Edits to a minibinder against an actinomycete cupin domain protein

Target, an (S)-ureidoglycine aminohydrolase cupin domain-containing protein from Actinomycetes: MTTPHPVPAQRDHIEGRNLPPMAMWPAEMMPRPIASNRNAVWYAGEELISCVYEADDGTVAFTDLPYDEHVHILNGRAVLTSSDGRVDTYGPGDWFVAPKGWSGTWEMTGGYRELIVFHAASLVKAAKEWGID

Starting binder, 63 residues: PLEWLEELMERMKKYFEKHGMDFEDMSDNPDEFVKKFAEKVKSSRKQNIFVVILMIYLQYLNQ

Structure prediction before any mutation:
């Protein structure tokens, strides 16, 4: 049995450096295509996963989010338009939750970078429900 | 180590192999693999889940 220790996020990731490349969202998920994006998964444990995500300007459409996603905006601007038409805008230093079940578009501009935390078991449950078992 | 991730990826590997997709191409050409997945699976919810799992898995392999 190994002793667990605290795991810090890397300062360079938070500041937008050395973020690993990330596969692009499918074209049909992007009403406005993102040219490039990157993501560092700095923690993935039994209960939570946390990432730093950064994207060029664009918009991604989400349907029925599989988990609550805590979001802290590090740079740039997020404009979330929910499926009922409600618009919410966030900038650096803001944080919010995009809740499980949310559908809408997520516009990212101005060198968009965010810190994300979400529940590991909820991701696994959602994956199992789509039938990859 | 993430036992849940390893188990999930093994199940995904079997699923894709049954459908004629070479899961080992994933690490060499992740963008192409996502495009192939989206051609077969049209649910944007499932596409979202897949991209996130792929991202976690590829960084797990690069430890």
């Amino acid at each position: 049995m190994t002793t667990p220790h605290p795991v810090p996020a890397q300062r360079d990731h938070i500041e937008g450096r050395n973020l690993p490349p990330m596969a692009m969202w499918p074209a049909e998920m992007m009403p406005r295509p993102i040219a490039s994006n990157r993501n560092a998964v700095w923690y993935a444990g039994e209960e939570l996963i946390s990432c730093v995500y950064e994207a060029d300007d664009g918009t991604v459409a989400f349907t029925d989010l599989p988990y609550d996603e805590h979001v802290h905006i590090l740079n740039g601007r997020a404009v979330l338009t929910s499926s009922d038409g409600r618009v919410d805008t966030y900038g650096p230093g803001d944080w919010f939750v995009a809740p499980k079940g949310w559908s809408g578009t997520w516009e990212m501009t101005g060198g968009y970078r965010e810190l994300i935390v979400f529940h590991a078991a909820s991701l696994v449950k959602a994956a199992k429900e789509w039938g990859i078992d | 180590p993430l036992e849940w991730l390893e188990e999930l990826m093994e199940r995904m590997k079997k699923y894709f192999e049954k459908h004629g997709m070479d899961f080992e191409d994933m690490s060499d050409n992740p963008d192409e693999f996502v495009k192939k997945f989206a051609e077969k699976v049209k649910s944007s919810r499932k596409q979202n889940i897949f991209v996130v799992i792929l991202m976690i898995y590829l960084q797990y392999l690069n430890q």

The site combines a largely nonpolar helical face of the target (L123, V124, A126, A127, W130), strand residues such as V41, I49 and F118, and the stretch from M22 to M29. Acidic side chains include E28, D64 and D133. The binder meets this surface mainly through helices 1, 3 and 4. All structures and binding effects described here are computed, not measured.

Round 1. R11K is predicted to be neutral. In binder helix 1, R11 forms a salt bridge with target D133 while lying near the like-charged K128. Lysine remains near K128 and touches I132 and D133 without that bridge, which therefore seems dispensable. The starting binder remains the best design so far.

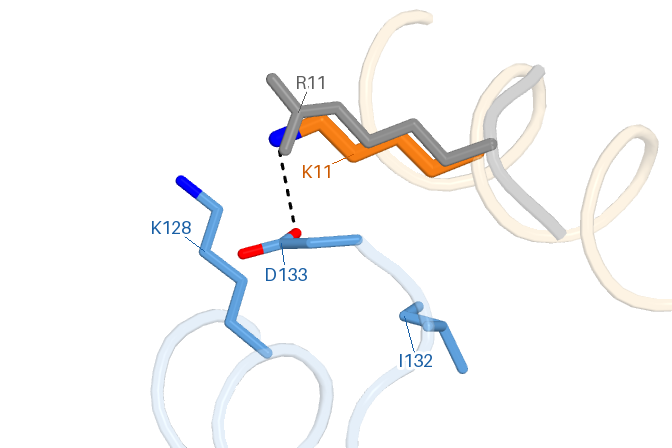
R11K beside target K128, I132 and D133, with the old side chain gray, the new one orange and target residues blue. Throughout, dashed lines are the polar contacts of just the one model drawn; the text follows the consensus of the predictions, so the two can differ.

Round 2. L8Y/I56A comes out behind in the prediction. In helix 1, tyrosine keeps the leucine's contact with target A127 and adds W130. In helix 4, alanine gives up the contact with target I49 and only grazes target V41. Binder W4 also loses its hydrogen bond to the target G45 backbone. Either the bulky ring or the lost nonpolar surface could be responsible, and neither edit is kept.

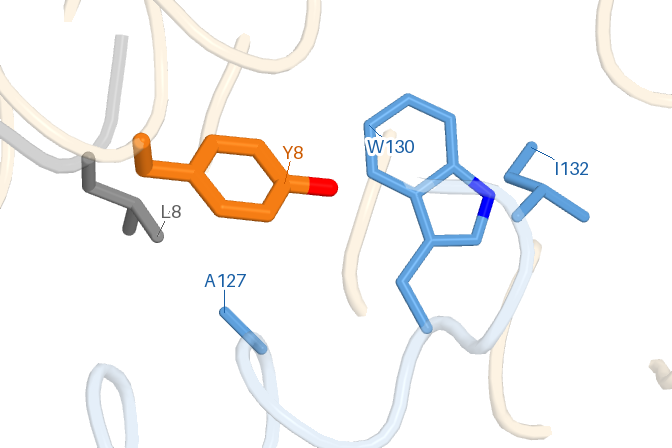
L8Y with target A127, W130 and I132.

Round 3. K46Q leaves the ranking about the same and is not adopted. Both side chains lie against target W130 from helix 4, suggesting that this contact does not need a positive charge.

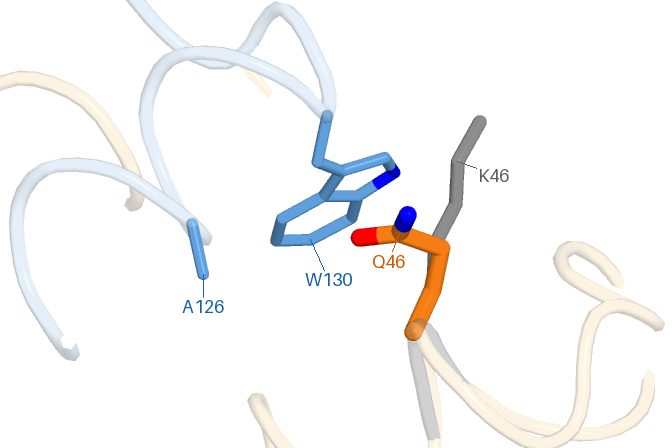
K46Q with target A126 and W130.

Round 4. N48L/F50E is predicted to be strongly deleterious. Both positions are in helix 4. Residue 48 leaves target F62 for W130 and I132, while residue 50, formerly brushing W130, now meets W25 and lies near the like-charged E69. These exchanged partners point to a shifted pose. Placing an acid among nonpolar groups and near another acid is a plausible cost, but the leucine may contribute too. The pair is dropped.

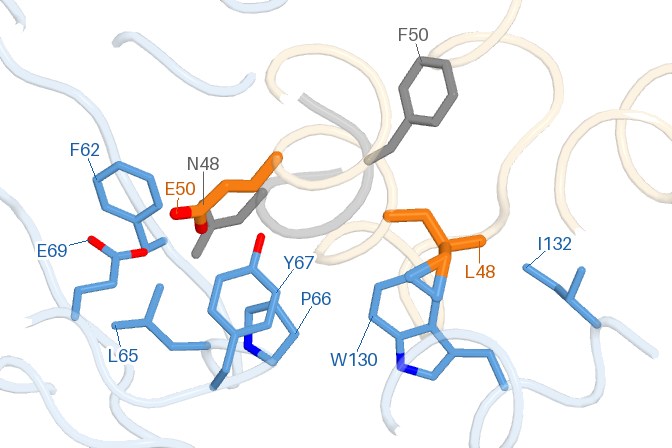
N48L/F50E, with the old binder laid onto the new pose, among target residues including F62, E69, W130 and I132.

Round 5. With V41A/V51A, the design ranks far lower, and both valines stay. Binder loop residue 41 loses a marginal contact with target W130, while residue 51 in helix 4 still touches target W25. The salt bridge from binder K42 to target E28 disappears. These changes hardly explain so large a drop; the smaller side chains may leave gaps at the interface or within the binder.

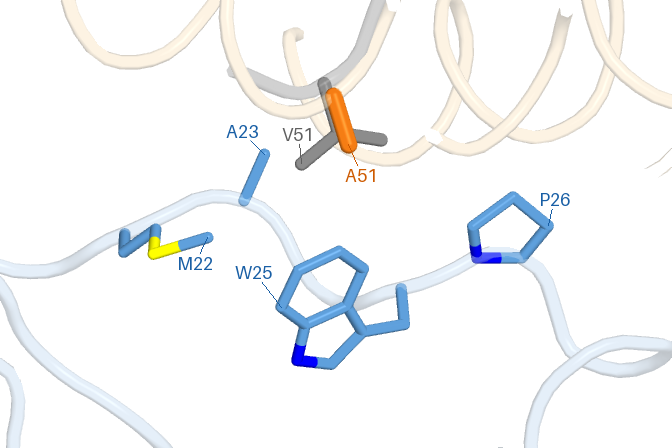
V51A with target M22, A23, W25 and P26.

Round 6. Q47G comes out behind in the prediction and is discarded. From helix 4, the glutamine rests against target P26 and E28 and hydrogen-bonds to the latter, whereas glycine makes only faint contact with P26 and M29. Binder F37 also loses target W130. Removing the side chain probably costs both packing and helix stability.

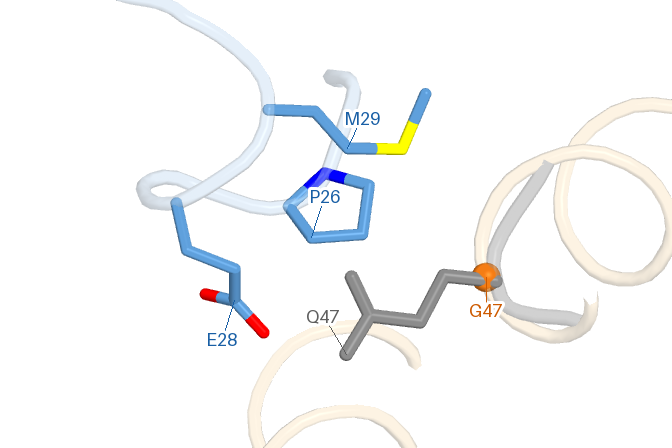
Q47G with target P26, E28 and M29.

Round 7. R11Q/Q47M is predicted to be neutral and is not carried forward. Glutamine 11 touches target D133 without a salt bridge. Methionine 47 still covers target P26, although both its predecessor's hydrogen bond and the binder K42 salt bridge to E28 are gone. Set beside the glycine result, this suggests that position 47 needs a side chain more than a polar link.

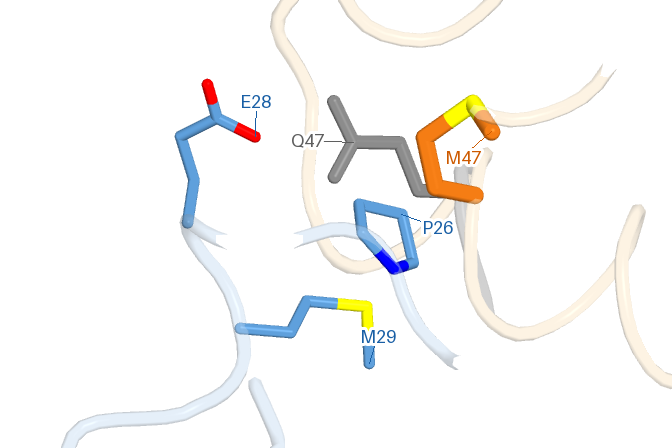
Q47M with target P26, E28 and M29.

Round 8. R11F ranks level with the best design so far. The ring turns toward target W130 and I132, and binder K18 takes over the salt bridge to D133. The new nonpolar contacts bring no net predicted gain, so arginine stays.

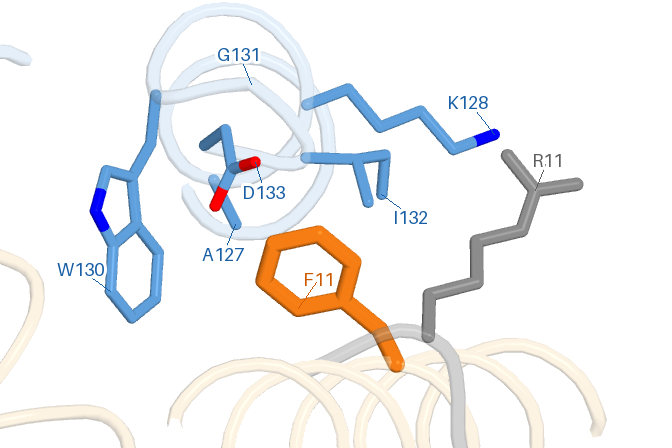
R11F with target residues including W130, I132 and D133.

Round 9. R11H/K46L makes no clear difference to the prediction and is set aside. Histidine 11 scarcely reaches target K128 and D133, while leucine 46 maintains the contact with target W130. Neither position appears to depend on its charge.

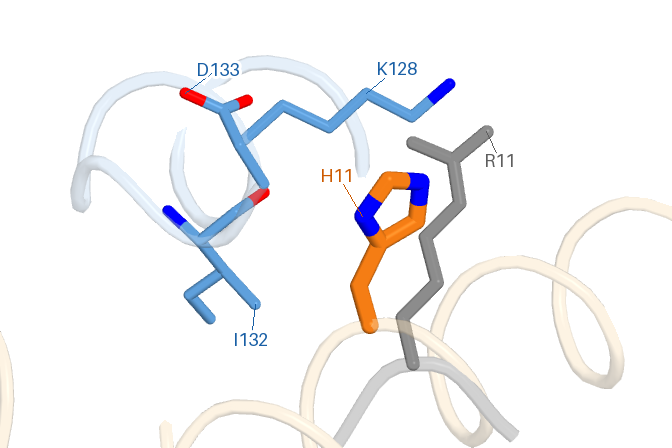
R11H with target K128, I132 and D133.

Round 10. I56L is predicted to be neutral, and isoleucine is retained. Leucine preserves the contact with target I49 and adds target V41, which binder Y60 now also reaches. This nonpolar strand surface seems to accept either isomer.

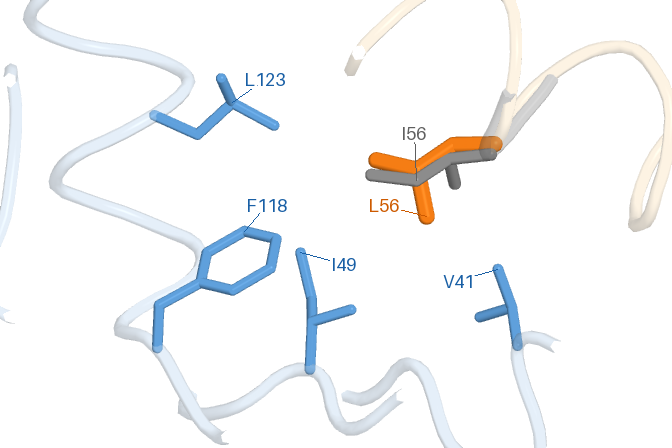
I56L with target V41, I49, F118 and L123.

Round 11. I49V comes out ahead in the prediction and becomes the best design so far. In binder helix 4, valine keeps the isoleucine's contacts with target P66, A126 and A127 and adds W130. Nearby, binder I53 also reaches W130, K46 hydrogen-bonds to the target E129 backbone, and R45 gains a salt bridge to E129. Removing one methylene group may let the two helices settle more closely together.

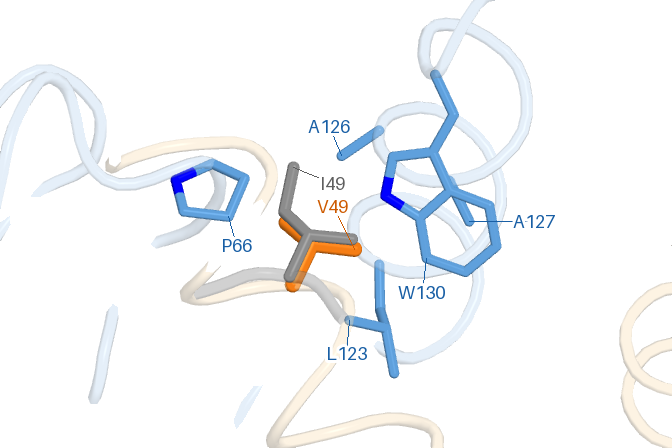
I49V with target P66, L123, A126, A127 and W130.

Round 12. D31N, made on the I49V design, leaves the ranking essentially unchanged and is not kept. Both residues hydrogen-bond from helix 3 to the target M24 backbone, an interaction that a neutral amide can also provide.

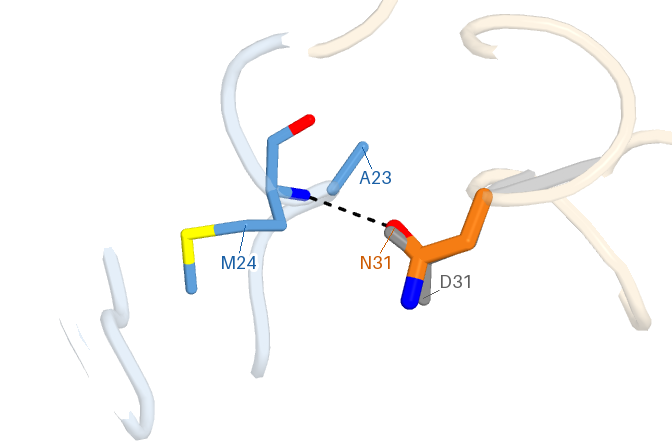
D31N with target A23 and M24.

Round 13. L8I/M12L is predicted to be beneficial, and both edits join I49V in the best design so far. In helix 1, leucine 8 touched target A127, whereas isoleucine spans V124, A127 and W130. Leucine 12 keeps the methionine's contact with W130 but gives up I132. Binder K46 shifts its hydrogen bond from the target E129 backbone to that of W130. A better aliphatic fit along the target helix is a likely explanation, though the edits' shares cannot be separated.

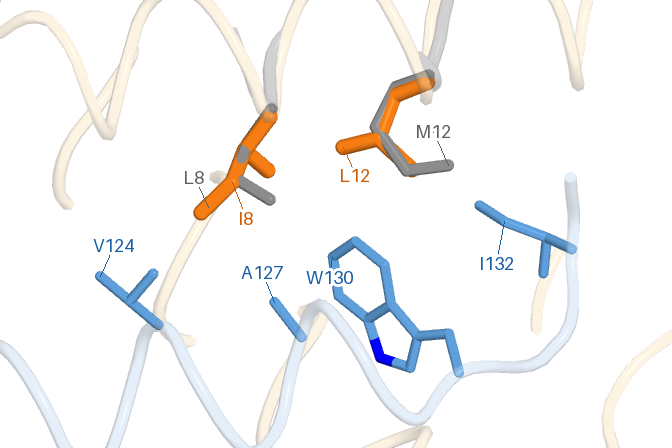
L8I/M12L with target V124, A127, W130 and I132.

Round 14. R11P/P30E falls far behind in the prediction and is dropped. Proline 11 loses the arginine's hydrogen bond to the target A127 backbone and its salt bridge to D133, and binder I8 loses W130. In helix 3, glutamate 30 keeps the contact with target A23 and adds a hydrogen bond to its backbone. Since position 11 tolerated other replacements, proline may be distorting helix 1, but removing P30 could also matter.

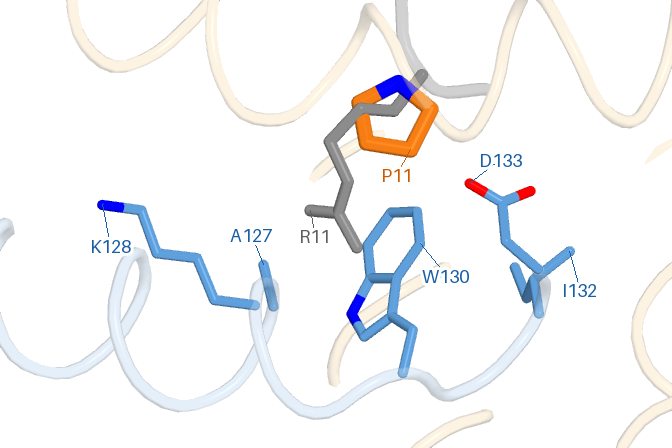
R11P with target A127, K128, W130, I132 and D133.

Round 15. S44P ranks about the same as the best design so far, and serine stays. Proline loses the hydrogen bond to target T63 and only skims M29 and T63. That bond appears to matter little, and the start of helix 4 can plausibly accommodate proline, as the first turns of helices often do.

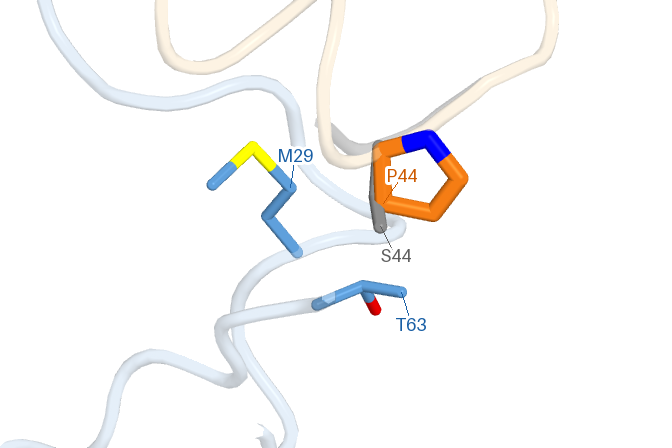
S44P with target M29 and T63.

Round 16. L12Y/F37I is predicted to be deleterious and is not adopted. Both positions, in helices 1 and 3 respectively, still touch target W130. However, binder I8 loses that contact, and R11 loses its hydrogen bond to the target A127 backbone. The altered shapes may fit less well around the tryptophan, with neither edit singled out.

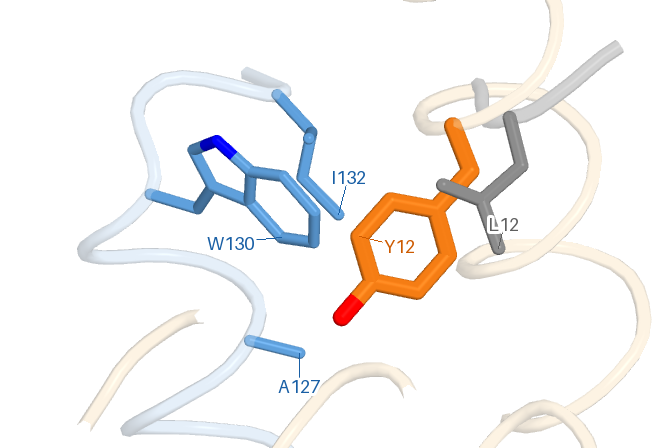
L12Y with target A127, W130 and I132.

Round 17. F37Y ranks lower, so phenylalanine is kept. The ring trades target W130 for I132, and binder R11 again loses its bond to the target A127 backbone. The added hydroxyl may be hard to accommodate in this nonpolar cluster, displacing the ring.

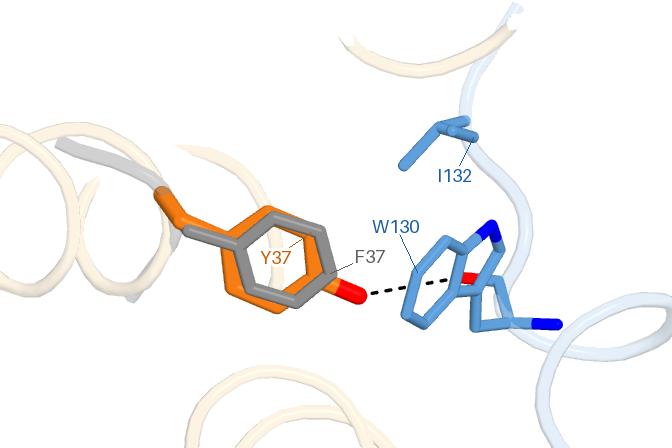
F37Y with target W130 and I132.

Round 18. Q47L is predicted to be neutral and is not carried forward. Leucine lies against target P26 and E28 without the glutamine's hydrogen bond. As with methionine, covering this patch appears sufficient.

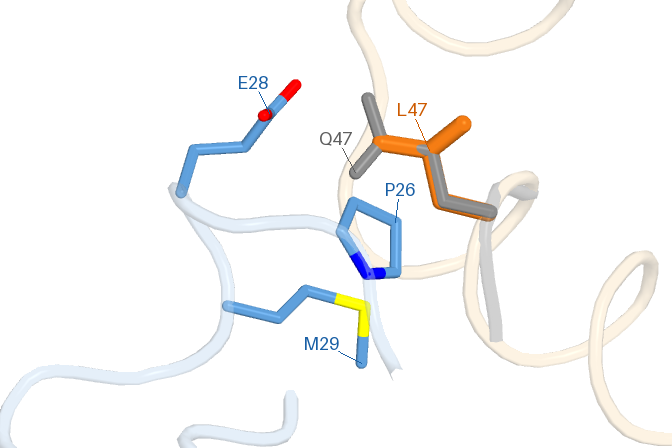
Q47L with target P26, E28 and M29.

The best design overall carries L8I/M12L/I49V. It ranks far higher than the starting binder, and its interface is predicted with confidence.

Final binder: PLEWLEEIMERLKKYFEKHGMDFEDMSDNPDEFVKKFAEKVKSSRKQNVFVVILMIYLQYLNQ

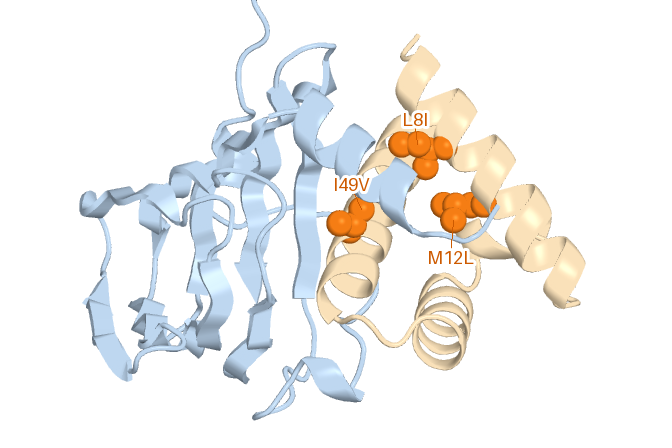
The final complex, with the target pale blue, the binder pale orange and side chains that differ from the start shown as orange spheres.

The predictions favor a close nonpolar fit around target W130 and the adjoining face of V124, A126 and A127. On the binder, this means valine over isoleucine at 49, isoleucine at 8 together with leucine at 12, and phenylalanine over tyrosine at 37, with F50 and I53 also touching the tryptophan. Binder position 47 needs a substantial side chain over target P26, polar or not, and position 56 accepts isoleucine or leucine against target V41 and I49. Binder W4, R45, V52 and M55 also line the modelled interface, but were never varied.

Charge appears optional at binder positions 11, 31 and 46, as do the side-chain hydrogen bonds from 44 and 47. The predictions disfavor glycine at 47 and tyrosine at 37. They also argue, from paired edits only, against proline within helix 1, an acid at 50, tyrosine at 8 or 12, and shrinking 41, 51 or 56 to alanine.